User: An arginine on a strand near the N terminus marks this site on bacterial stage V sporulation protein S. How does my antibody Fv engage it?

Target: MEVLRVASSSNPKSVAGAIAAVLEQDKQVELLAVGAGAVNQAVKSIAVTRGYVAPKGIELLTMIAFAKIEIDGNEKTAIKFLVEAR

Starting design: VH: EVQLVESGGGVVQPGRSLRLSCAASGFSLRFRALHWVRQAPGKGPEWVAVIHHDEDEKHSADSVKGRFTISRDNSFNTLYLQMNSLGPEDTAVYYCARFLEEDDVLILSSSGPFWGQGTLVTVSS VL: QSVLTQPPSVSGAPGQRVTISCTGSSSKIGRGYSVHWYQQLPGRAPKLLIFDNYRRPSGVPDRFSGSKSGTSASLAITGLQTEDEAYYYCQSYDGSEKRSVFGGGTKVTVL

Structure prediction before any mutation:
Amino acid sequence: MEVLRVASSSNPKSVAGAIAAVLEQDKQVELLAVGAGAVNQAVKSIAVTRGYVAPKGIELLTMIAFAKIEIDGNEKTAIKFLVEAR
Amino acid sequence: EVQLVESGGGVVQPGRSLRLSCAASGFSLRFRALHWVRQAPGKGPEWVAVIHHDEDEKHSADSVKGRFTISRDNSFNTLYLQMNSLGPEDTAVYYCARFLEEDDVLILSSSGPFWGQGTLVTVSS
Amino acid sequence: QSVLTQPPSVSGAPGQRVTISCTGSSSKIGRGYSVHWYQQLPGRAPKLLIFDNYRRPSGVPDRFSGSKSGTSASLAITGLQTEDEAYYYCQSYDGSEKRSVFGGGTKVTVL
């Protein structure tokens, strides 16, 4: 499972490119976002990805959950987006 | 399996040009940022240029700005570096690479970043 | 010139611990960007050793570890072995220029 860590400064088009690249070889990709800004960019990126994969007839489903991750030795609560190609 | 294979290096006189190629296989470069990095003898890596997946967005190091141009051909899955006005300071092994961070997103892959094997460029009289 | 500062060399006897520092400005490591470490054997391309400050890729022995604090990061090698003699490079990200930055490299010598 490929994992993308999204930041509030991330460009949604760049994140969408990474999602599309993973989905060329796998059915699933996971996005992790800590904080409201990063969540916003993750959501936008999934929306952009729909345009990148639509010519191939691919639809995206997204499951949203909480996840705990470690950054710099500190536990953080992230929002996890499990993006699946169908 | 993911591979990056550089070619086009050689020995050239100062002031001449070379075009390097990097053939990618095992992934489409269409959606990824690709880099050229060089390493002079006995020195650490020096970033040279990047081309992002979003058309025509590219950047190069100040040391090569105006002389080197990064480009790609998505239909042949190939990255290029056009190097003009070469000088002795450009002598290095040139690598193409795919890194883990692309425009503030970290791609956590168990397959890791990929560097090509490198192609040697020697600029001498 | 490198944007991240590493010592040019460190040495240790087999079985010992060595550490390599990687220091950057507040606009790089200090801004929270991840640090990655590479091992480079002579004549080979760099190999990922540690990513995201402390994560080990599959196949990298647990005697390699990384950490990060403030504007500095560290790679530690415990139980030093002769095959660990190589160059080690740190890499981070420059958010203002949207590109990778590298350290100048550290030669590890096994005595």

Advisor: Target Arg5 pairs backbones with VH Leu106 in CDR-H3 and forms a salt bridge with VL Asp52, while CDR-H1 and CDR-H2 meet the target's helices. Numbering is sequential along each chain. All structures here are modeled, and the outcomes are predictions drawn from them, not measurements.

User: What happens in the first trial, VH G26Y with VH L108P?

Advisor: Predicted binding is far weaker. Originally, the backbone of VH Gly26 hydrogen-bonds to target Gln25, and VH Leu108 pairs backbones with target Val3. The variant cannot be placed reliably. Proline lacks an amide hydrogen and may disrupt that pairing, but either mutation could be responsible.

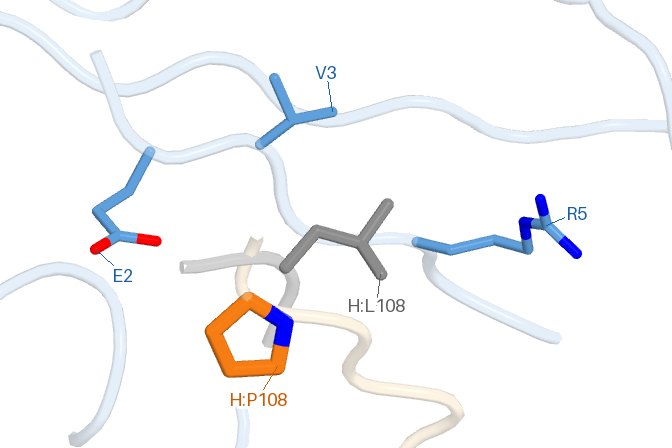
VH L108P, with the old side chain gray, the new one orange, and target Glu2, Val3 and Arg5 blue. Throughout, dashed lines are the polar contacts of just the one model drawn; the discussion ignores those that don't recur across predictions.

User: And VH S109I with VL D52R?

Advisor: Predicted affinity falls sharply. VH Ser109 hydrogen-bonds to target Glu2, which an isoleucine side chain cannot do, and VL D52R makes a partner of target Arg5 positive. Repulsion is plausible, though the pose is too uncertain to show it.

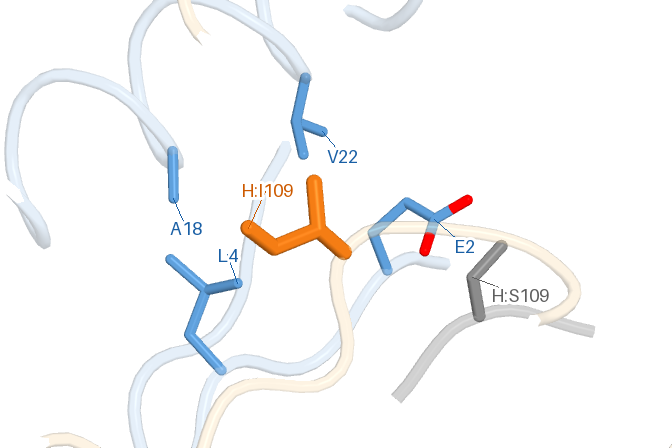
VH S109I, laid onto the earlier design's pose, with target Glu2, Leu4, Ala18 and Val22.

User: How about VH D103L and L106Y, both in CDR-H3?

Advisor: The pair underperforms the start in silico. VH Asp103 hydrogen-bonds to target Asn11 and Ser14, whereas leucine only grazes Ser14. VH Tyr106 keeps the backbone bond to target Arg5 but loses the packing, and VH Asp104 loses its bond to target Ser9.

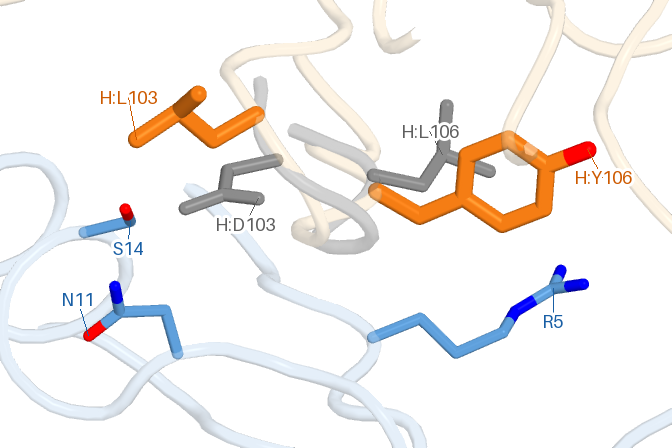
VH L106Y and D103L with target Arg5, Asn11 and Ser14.

User: What do VH F31I and VL D52E do?

Advisor: Their predicted effect is strongly negative. The ring of VH Phe31 lies against target Gly17, Ala20, Ala21, Glu24 and Tyr52. Isoleucine may cover that helical surface less well, but without a dependable pose, neither this nor the fate of the VL salt bridge is known.

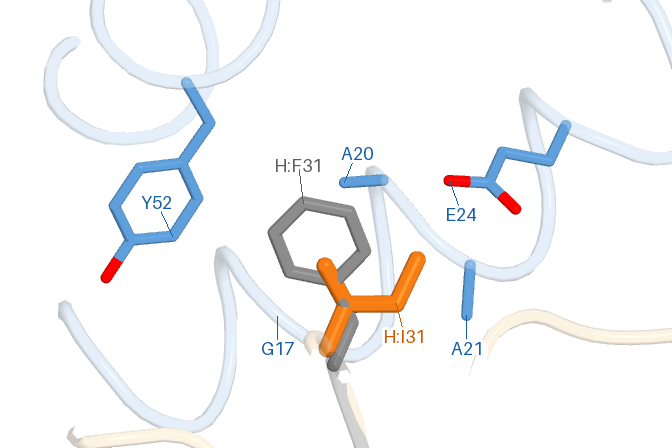
VH F31I with target Gly17, Ala20, Ala21, Glu24 and Tyr52.

User: And VH D103I with VH L108K?

Advisor: This variant is much less likely to bind, by the model, and has no trustworthy pose. Isoleucine removes the carboxylate facing target Asn11 and Ser14, while lysine puts a charge where leucine meets hydrophobic target Val3. Both changes could be costly.

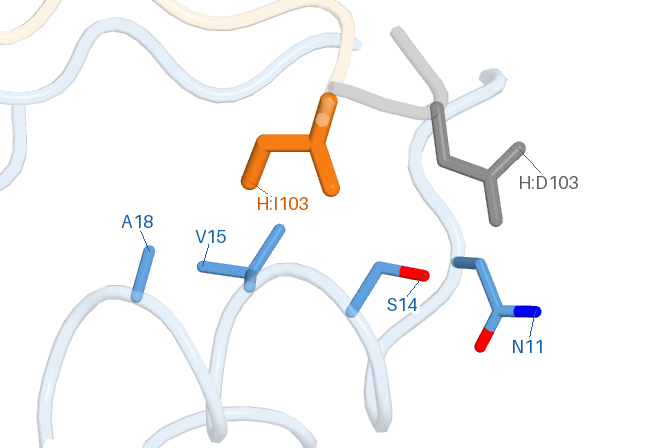
VH D103I with target Asn11, Ser14, Val15 and Ala18.

User: What about VH F31Y with VH P113A?

Advisor: Predicted binding is stronger, making this the best design so far, and both mutations carry forward. VH Tyr31 touches the same target residues as phenylalanine, and VH position 113 makes no lasting contact before or after. VH Ile107 even loses its packing against target Ala18, so the contacts do not explain the gain.

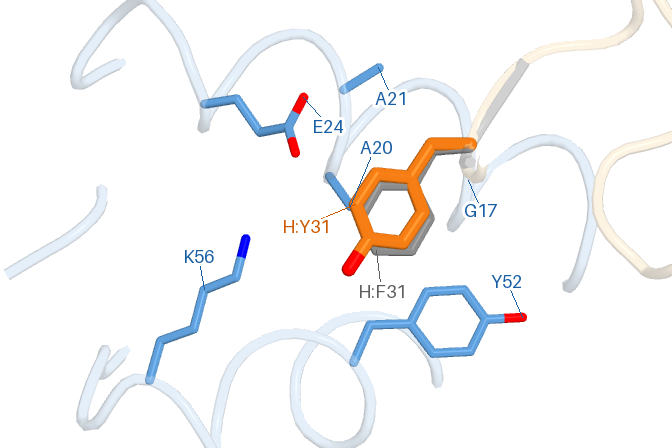
VH F31Y with target Gly17, Ala20, Ala21, Glu24, Tyr52 and Lys56.

User: From there, what if VH Y31F accompanies VH D104N?

Advisor: Predicted affinity is essentially unchanged, and neither mutation is kept. The ring contacts persist. VH Asn104 adds a hydrogen bond to the backbone of target Ser9, while VL Lys68 loses a salt bridge to target Asp72. Either ring seems acceptable, though the mutations could offset each other.

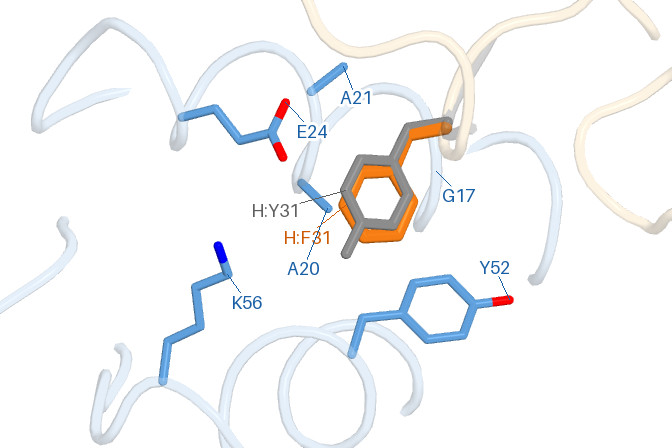
VH Y31F with target Gly17, Ala20, Ala21, Glu24, Tyr52 and Lys56.

User: How does a trial of VH G26A and L106Y go?

Advisor: It falls far short of the best design so far in silico. VH Ala26 makes a backbone hydrogen bond to target Gln25, which glycine now only brushes, and VH Tyr106 retains the contacts with target Arg5. VH Asp103 loses its bond to target Asn11, but that hardly explains so large a drop.

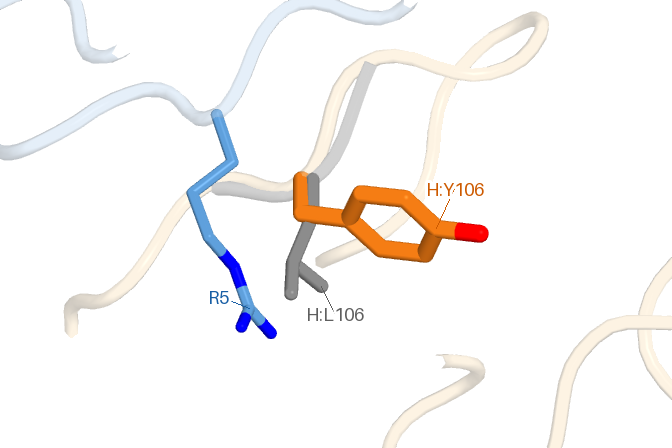
VH L106Y with target Arg5.

User: And VH D104G with VH S111R?

Advisor: Predicted affinity rises, and both mutations join the best design so far. VH Ser111 scarcely reaches target Glu2, whereas arginine forms salt bridges with target Glu2 and Asp26. VH Gly104 gives up aspartate's side-chain contacts with target Ser9 and Ser10 but keeps the backbone bond to Ser10. Next door, VH Asp103 gains backbone pairing and packing with target Asn11. Charge matching and a more pliable loop may both help, but this trial cannot separate them.

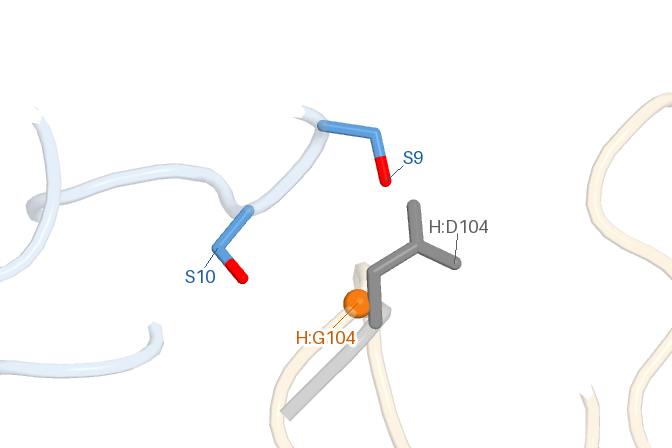
VH D104G with target Ser9 and Ser10.

User: What follows from VH S28E with VL D52E?

Advisor: Predicted binding is much weaker. VH Ser28 hydrogen-bonds to target Glu24 through backbone and side chain. Glutamate loses those bonds and probably repels Glu24, despite a new salt bridge to target Lys56. VL Glu52 still pairs with target Arg5, but VL Ser34 loses its bond to that arginine.

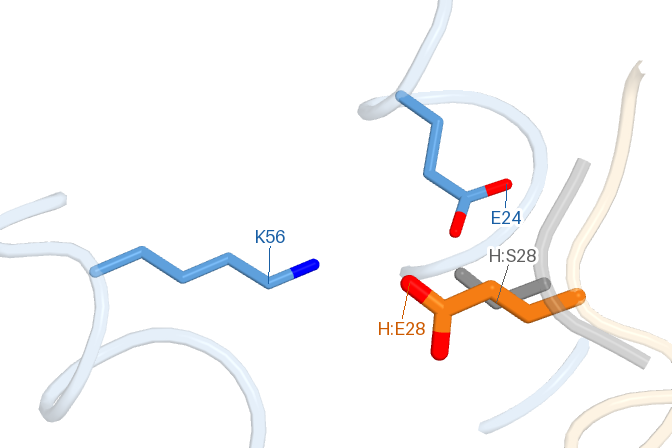
VH S28E with target Glu24 and Lys56.

User: How about VH G104S with VH L108F?

Advisor: By the model, binding becomes far less likely. Yet VH Ser104 adds a hydrogen bond to target Ser9, and VH Phe108 keeps the contacts with target Val3 while also reaching Arg5. These added contacts leave the loss unexplained.

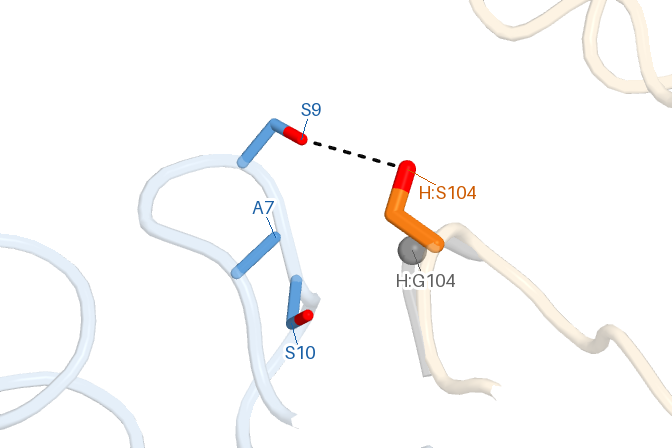
VH G104S with target Ala7, Ser9 and Ser10.

User: And VH S28D with VH L108Y?

Advisor: The predicted effect is large and negative. VH Asp28 trades serine's bonds to target Glu24 for a like charge beside it, and VH Arg30 now sits near positive target Lys56. VH Tyr108 adds packing with target Arg5 and Ile69 and a hydrogen bond to Arg5. Repulsion may outweigh these gains, or the larger ring may itself fit poorly.

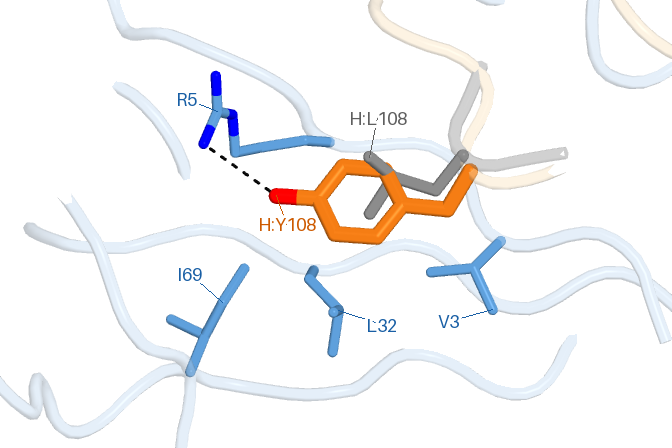
VH L108Y with target Val3, Arg5, Leu32 and Ile69.

User: What do VH G104V and S109G give?

Advisor: A steep fall in predicted affinity. VH Val104 lies against target Leu4 and Val15 instead of bonding to Ser10, suggesting a rearranged loop, and VH Gly109 loses the hydrogen bond to target Glu2. The backbone bonds from VH Asp103 to target Asn11 and from VH Ser28 to target Glu24 also disappear.

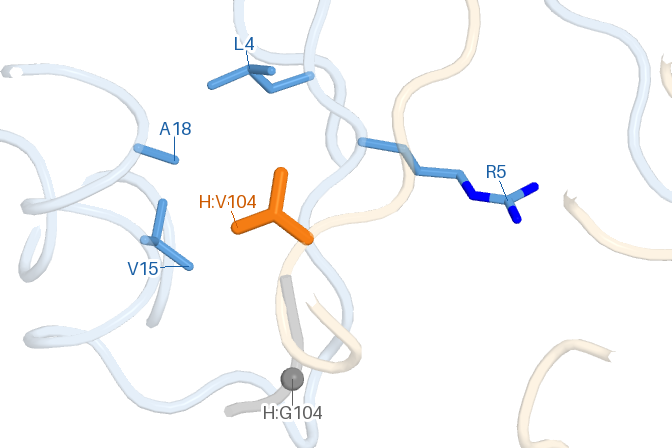
VH G104V, with the old binder laid onto the new pose, beside target Leu4, Arg5, Val15 and Ala18.

User: And VH Y31T with VH H53R?

Advisor: This pair underperforms badly in silico. VH Tyr31 covers target Gly17, Ala20 and Tyr52, while the smaller threonine meets Gly17 and Ala21. VH Arg53 rests against target Ser14 and Gly17, without histidine's hydrogen bonds to target Tyr52 and the Lys13 backbone. Both positions thus let go of Tyr52, a plausible cause.

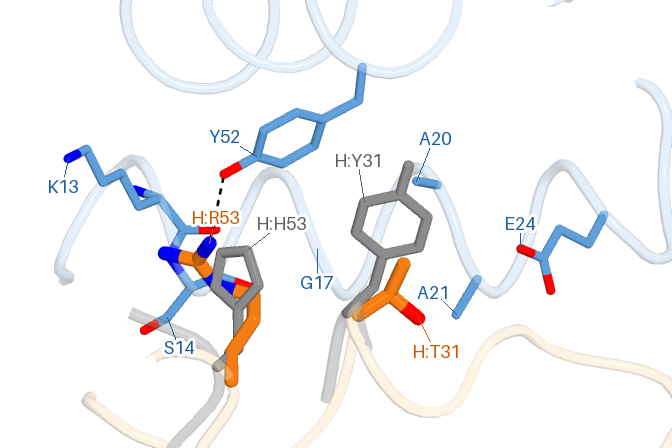
VH H53R and Y31T with target Lys13, Ser14, Gly17, Ala20, Ala21, Glu24 and Tyr52.

User: What about VH S28R with VH G104Y?

Advisor: Predicted binding weakens greatly. VH Arg28 keeps the backbone bond to target Glu24 but loses serine's side-chain bond and forms no salt bridge. VH Tyr104 adds packing against target Ser9 and Ser10, while VH Asp103 loses its backbone pairing with target Asn11. Extra bulk at either position may be to blame.

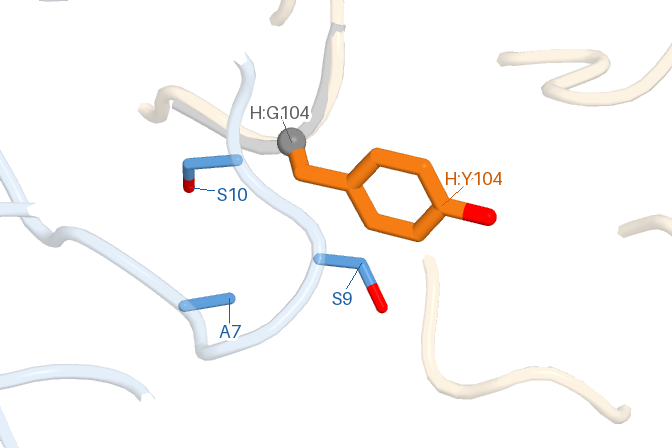
VH G104Y with target Ala7, Ser9 and Ser10.

User: Which design is best overall?

Advisor: The one carrying VH F31Y, D104G, S111R and P113A, with VL unchanged. Its predicted binding is far stronger than the start's, and its interface is modeled with confidence.

Final design: VH: EVQLVESGGGVVQPGRSLRLSCAASGFSLRYRALHWVRQAPGKGPEWVAVIHHDEDEKHSADSVKGRFTISRDNSFNTLYLQMNSLGPEDTAVYYCARFLEEDGVLILSSRGAFWGQGTLVTVSS VL: QSVLTQPPSVSGAPGQRVTISCTGSSSKIGRGYSVHWYQQLPGRAPKLLIFDNYRRPSGVPDRFSGSKSGTSASLAITGLQTEDEAYYYCQSYDGSEKRSVFGGGTKVTVL

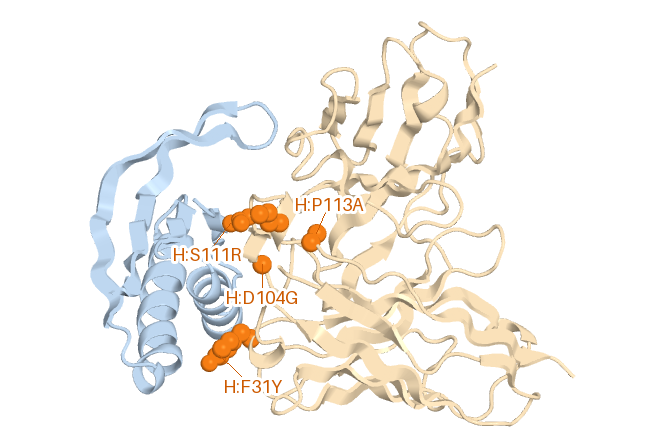
The whole final complex, with the target pale blue, the binder pale orange and side chains that differ from the start as orange spheres.

User: So what does this target want from a binder?

Advisor: The predictions favor a CDR-H3 that pairs with the target's strand at Val3 and Arg5, with aliphatic side chains from VH Val105 to Leu108. Around that stretch, they favor VH Asp103 against target Asn11 and Ser14, glycine at VH 104, and VH Ser109 and Arg111 facing target Glu2, the arginine also reaching Asp26. On the helices, they favor small, polar VH Ser28, an aromatic ring at VH 31 and hydrogen-bonding VH His53. VL Asp52 supplies the countercharge for target Arg5.

They disfavor acids beside target Glu24, hydrophobic replacements for VH Asp103, and swapping the strand's partner leucines for rings, even when contacts are added. Because the mutations come in pairs, each single-position preference remains an inference.